Q: A tyrosine in one of the target's loops is surrounded by binder side chains. What are the two proteins?

A: The target is a DUF1203 domain-containing protein from Actinomycetes, possibly one domain of it, and the partner is a 68-residue minibinder. All structures and binding outcomes here are computed, not measured.

Target: MDVRAVPAEVLAGLRRADDAGRARAAETTEAGGHPLRCCLTRARPGDRIVLLSYAPLLRWAAETGCDPGPYLETGPVFVHAEPCAGHPGGWPAGFHGGHRVLRAYSADGRILGGRIGEPEELPLIAAELLADPANAVLHVRAVEYGCFLHEVRRA

Starting binder: GIPDYEYKDGIDIFLYESRKGKVYLLMYSNTPVDKEILKKQDEYAEEYKKKIKKPIIVITNDNKGKVQ

That tyrosine is the target's Tyr145. Each variant mutates the incumbent, the best binder so far.

Q: Binder Tyr28 hydrogen-bonds to the target's Val143 backbone and lies against Tyr145 and Gly146, while binder Lys66 rests on Tyr145. Does the Y28E, K66E variant show enhanced predicted affinity?

A: No, diminished. Glu28 forms a salt bridge with target Arg103, but Glu66 only grazes Tyr145, and binder Tyr16 and Glu17 each lose a hydrogen bond. The new charge pair apparently cannot cover those losses.

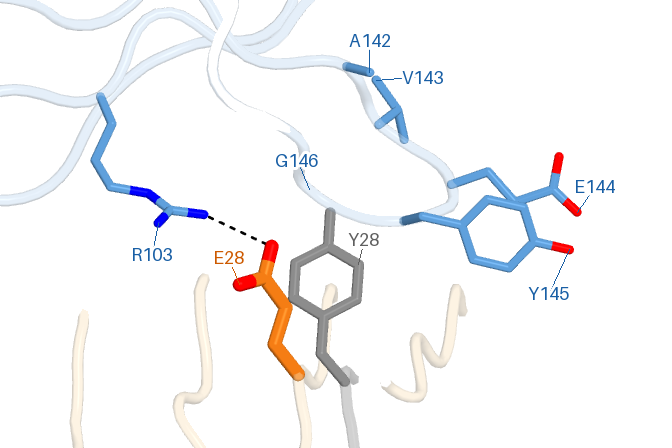
Y28E near target Arg103, Val143 and Tyr145, with the old side chain gray, the new orange and target residues blue. Each close-up shows one of several predicted models, with close polar atoms joined by dashes; the discussion ignores those that don't recur across predictions.

Q: Binder Tyr16 covers target Val101 and Gly114 through Ile116, and hydrogen-bonds to Arg103. Would Y16N with Y28V likely compromise the binder's hold?

A: Yes, likely severely. No reliable binding arrangement emerges. Losing two broad rings probably removes too much contact, though their shares cannot be separated.

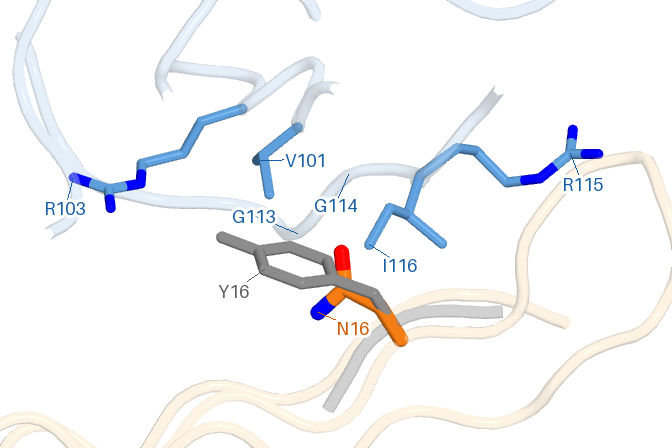
Y16N overlaid on the earlier pose, near target Val101, Arg103 and Ile116.

Q: Binder Ser18 just brushes target Arg115 and Ile116. Tell me whether S18R with Y16T leaves predicted binding better or worse.

A: Far worse, again without a trustworthy placement. Threonine lacks tyrosine's reach, and arginine near Arg115 may add repulsion.

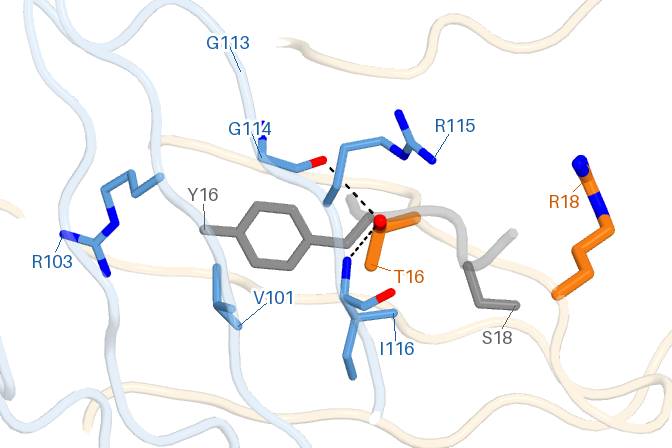
Y16T and S18R near target Arg103, Arg115 and Ile116.

Q: Binder Leu26 sits against target Val143. Does L26V enhance predicted affinity?

A: No, it is comparable, and the incumbent stays. The shorter valine scarcely reaches Val143, suggesting that this contact contributes little.

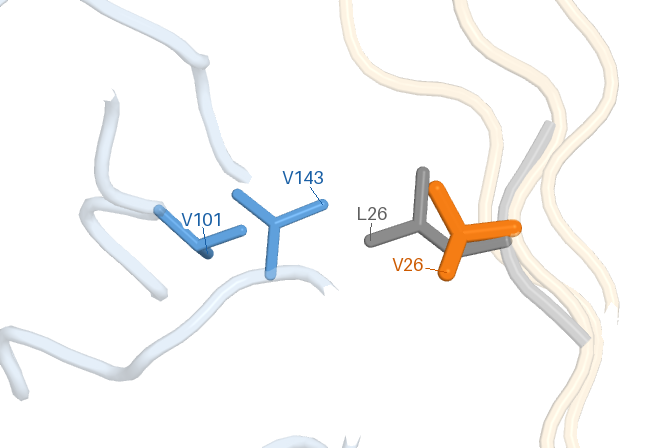
L26V beside target Val101 and Val143.

Q: Binder Asn61, like Tyr28, leans on target Tyr145. Would Y28V with N61D likely compromise the hold?

A: Yes, likely greatly. The binder's position becomes uncertain. Valine cannot supply the tyrosine's hydroxyl, and aspartate may be unwelcome near target Glu144.

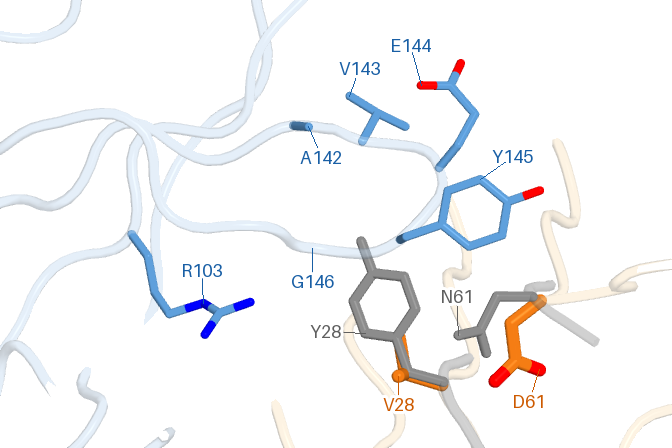
Y28V and N61D overlaid on the earlier pose, near target Val143, Glu144 and Tyr145.

Q: Binder Val67 nestles against target Leu51, Pro76 and Phe78, next to Lys66 on Tyr145. Do K66V and V67M leave modelled binding better or worse?

A: Much worse. Met67 meets target His34 and Phe78, Val66 only skims Phe78, and binder Gln68 loses its hydrogen bonds to Glu144 and Tyr145. The changed shapes seem to unseat the binder's tail.

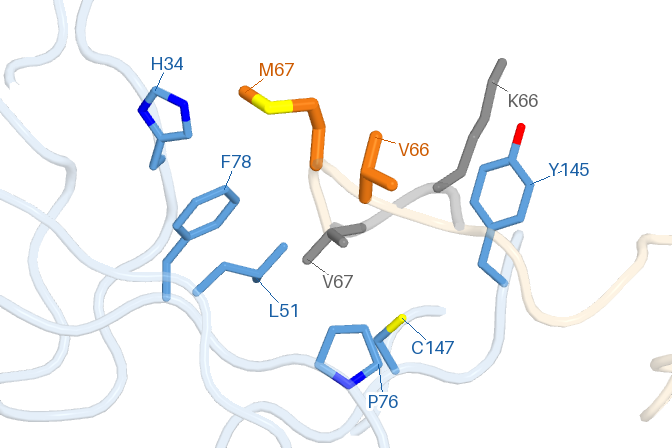
V67M and K66V near target His34, Pro76, Phe78 and Tyr145.

Q: Binder Asp12 has no lasting target contact. Does D12I, with K66A at the Tyr145 contact, enhance predicted affinity?

A: No, it is sharply diminished, with no dependable pose. Alanine may leave Tyr145 less covered, but D12I could also disturb the binder's fold.

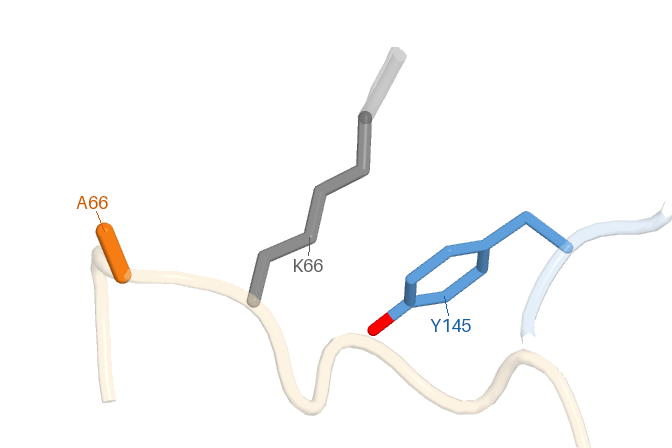
K66A overlaid on the earlier pose, beside target Tyr145.

Q: Binder Tyr24 lies on target His99 and Ile116. Would Y24L, with S18G at the light Arg115 and Ile116 contact, likely compromise the hold?

A: Yes, likely so. Neither new residue keeps a steady contact, and the binder shifts, pulling its Phe14 off Arg103 and Ile111. Leucine may be too short, or glycine may loosen the strand.

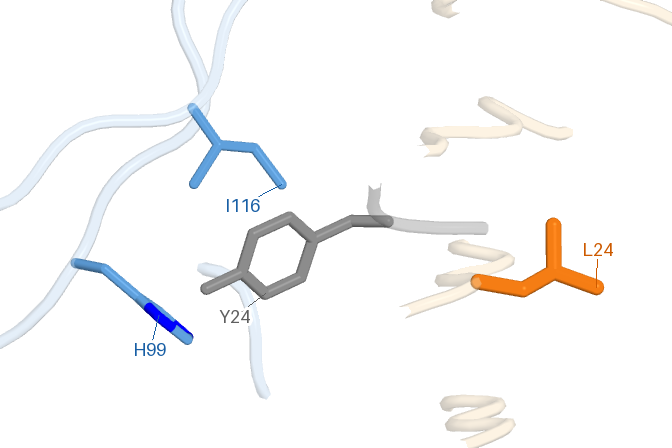
Y24L beside target His99 and Ile116.

Q: Binder Asp4, in a loop, grazes target Leu112 and Gly113. Does D4P leave predicted binding better or worse?

A: Better, making this the new incumbent. Pro4 settles against Gly113. Its nonpolar ring plausibly suits the backbone that glycine leaves exposed, and may stiffen the loop.

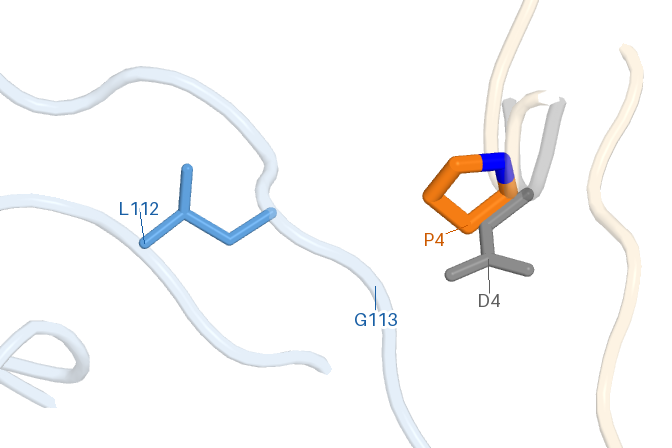
D4P beside target Leu112 and Gly113.

Q: Binder Arg19, although near target Arg115, lies along Leu124 and Ile125 and forms a salt bridge with Glu128. Does R19F, with S18W at the neighbouring light contact, enhance predicted affinity?

A: No, it is greatly diminished. Trp18 reaches Ile116 and Glu118, and Phe19 meets Glu121, but the salt bridge is gone. Aromatic rings seem poorly matched to this acidic patch.

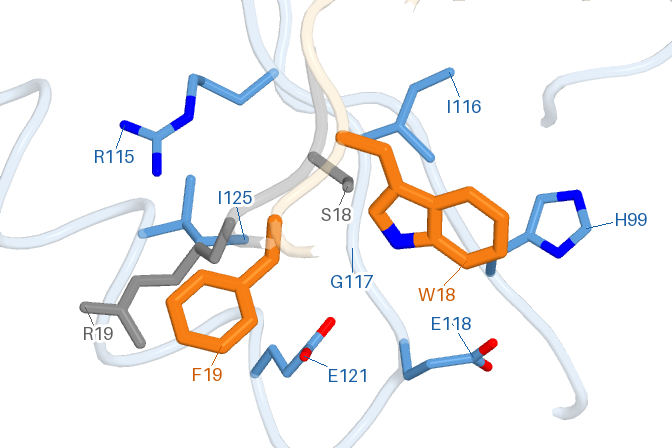
R19F and S18W near target Ile116, Glu118, Glu121 and Ile125.

Q: Would L26F, at the binder's contact with target Val143, likely compromise the hold?

A: Yes, likely by a wide margin. Phe26 touches Ile116 as well as Val143, so lost contact there is no explanation. Since valine is tolerated, crowding is a plausible cause.

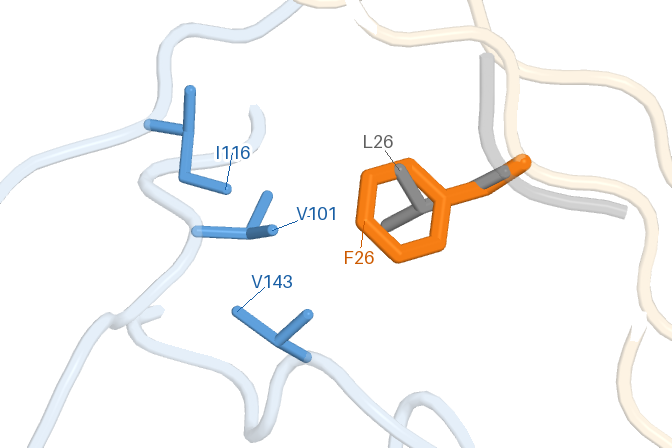
L26F among target Val101, Ile116 and Val143.

Q: In the incumbent, binder Tyr24 rests on target Ile116, and Lys53 has no steady partner. Tell me how Y24W with K53G leaves predicted binding.

A: Better, and both mutations carry forward. Trp24 spans target His99, Ile116 and Val143, while Gly53 stays clear. The larger ring probably fills this surface more fully, though an indirect effect of K53G remains possible.

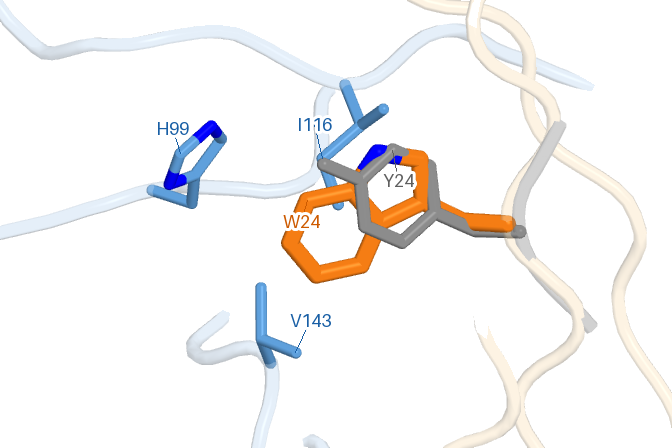
Y24W among target His99, Ile116 and Val143.

Q: Binder Phe14 lies against target Arg103 and Ile111, and Tyr28 still bonds to Val143's backbone. Does F14D with Y28S enhance predicted affinity?

A: No, it is diminished. Asp14 pairs with Arg103, while Ser28 loses touch with the target. Again, a salt bridge to Arg103 apparently fails to replace aromatic contact.

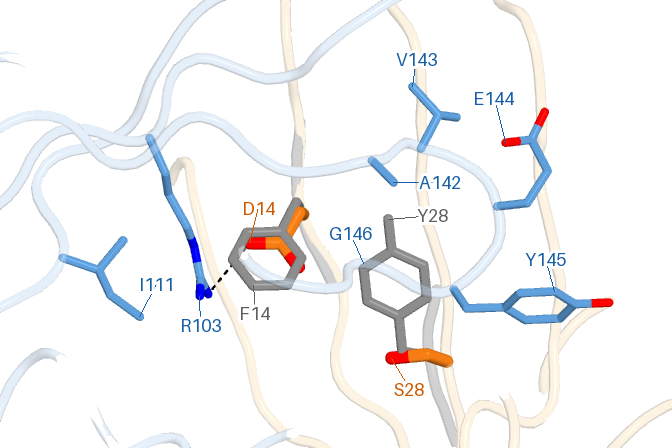
Y28S and F14D near target Arg103, Ile111, Val143 and Tyr145.

Q: Would S18T alone, where the binder brushes target Arg115 and Ile116, likely compromise the hold?

A: Unlikely; the hold probably stays the same, and the incumbent stands. Threonine makes the same faint contacts, so its extra methyl seems immaterial.

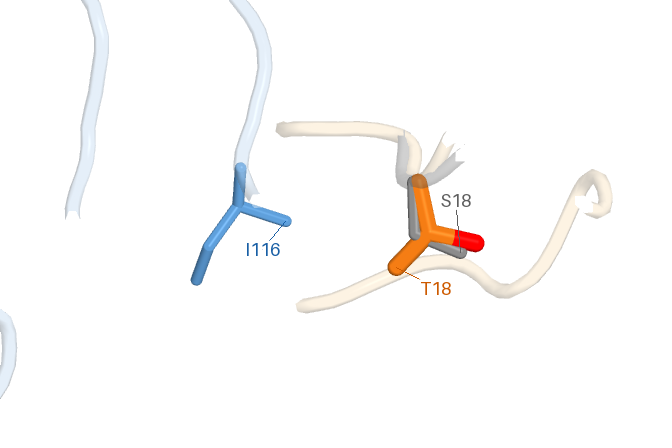
S18T beside target Ile116.

Q: Take those two binder sites together, Phe14 on target Arg103 and Ile111, and Ser18 near Arg115. Do F14I and S18D leave modelled binding better or worse?

A: Far worse. Ile14 hardly reaches either partner, and Asp18 gains no salt bridge. The flat ring may be missed, though aspartate, a poor strand former, could share the blame.

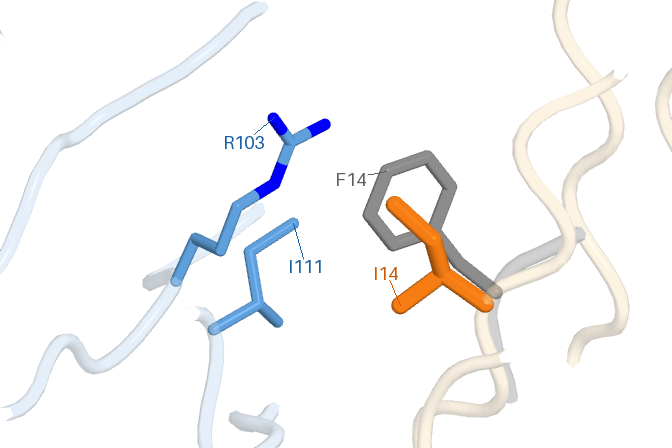
F14I beside target Arg103 and Ile111.

Q: Binder Asn63 skims target Tyr145, and Lys64 has no stable contact. Does N63K with K64N enhance predicted affinity?

A: Yes, enhanced, and this becomes the incumbent. Lys63 forms a salt bridge with target Glu73. Asn64 rests on Pro76 and makes a backbone hydrogen bond with Tyr145, while binder Ile59 gains contact with Glu144. The swap seems to seat the loop more closely, with neither mutation separable.

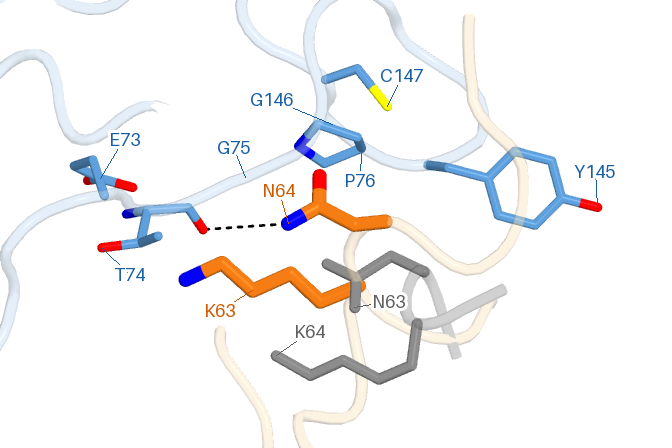
K64N and N63K near target Glu73, Pro76 and Tyr145, with the old binder overlaid on the new pose.

Q: Binder Glu17 hydrogen-bonds through its backbone to target Arg115 and Ile116, and Leu26 touches Val143. Would E17R with L26F likely compromise the hold?

A: Yes, likely severely. Arg17 keeps those bonds, but Phe26 presses against Val101, Ile116 and Val143, and binder Trp24 loses Val143. This fits crowding. L26F alone already lowers predicted binding greatly, so E17R's effect is unclear.

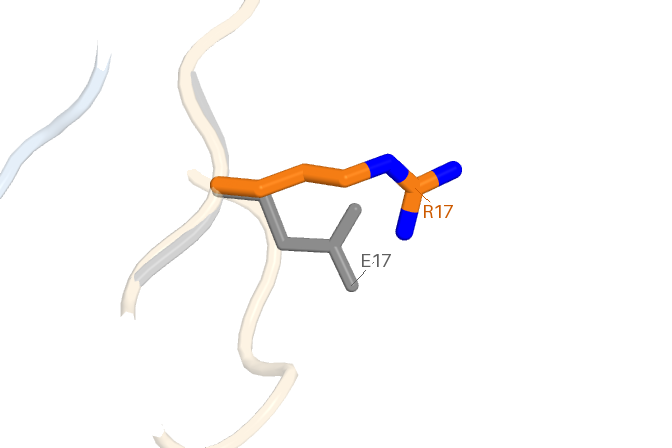
E17R, with no target residue close enough to be drawn.

Q: Which design comes out best overall?

A: The one carrying D4P, Y24W, K53G, N63K and K64N. It is predicted to bind far better than the start, with a confidently modelled interface.

Final binder: GIPPYEYKDGIDIFLYESRKGKVWLLMYSNTPVDKEILKKQDEYAEEYKKKIGKPIIVITNDKNGKVQ

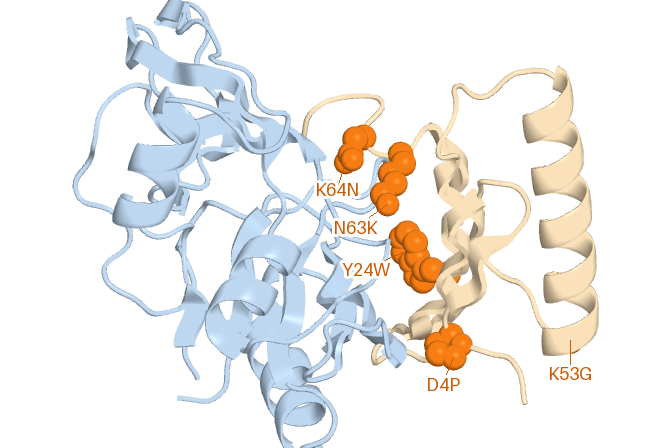
The final complex, with the target pale blue, the binder pale orange and the changed side chains as orange spheres.

Q: What does this target want from a binder?

A: The predictions favor aromatic rings across its strands and adjoining loops: binder Phe14 on Arg103 and Ile111, Tyr16 over Val101 and Gly114 through Ile116, Trp24 on His99, Ile116 and Val143, and Tyr28 by Val143 and Tyr145. That evidence comes from paired mutations, so individual contributions are uncertain. Binder position 4 favors proline, position 26 a modest aliphatic side chain, and position 18 accepts serine or threonine.

The favored design also pairs binder Glu17's backbone with target Ile116, and offers Arg19 and Lys63 to target Glu128 and Glu73. Around target Tyr145, it places Asn61, Asn64, Lys66 and the hydrogen-bonding Gln68, with compact Val67 against Leu51, Pro76 and Phe78.

The predictions argue against phenylalanine at binder position 26, shrinking the interface aromatics, trading them for salt bridges to target Arg103, putting large rings at binder positions 18 and 19 together, and disturbing the tail around Lys66 and Val67.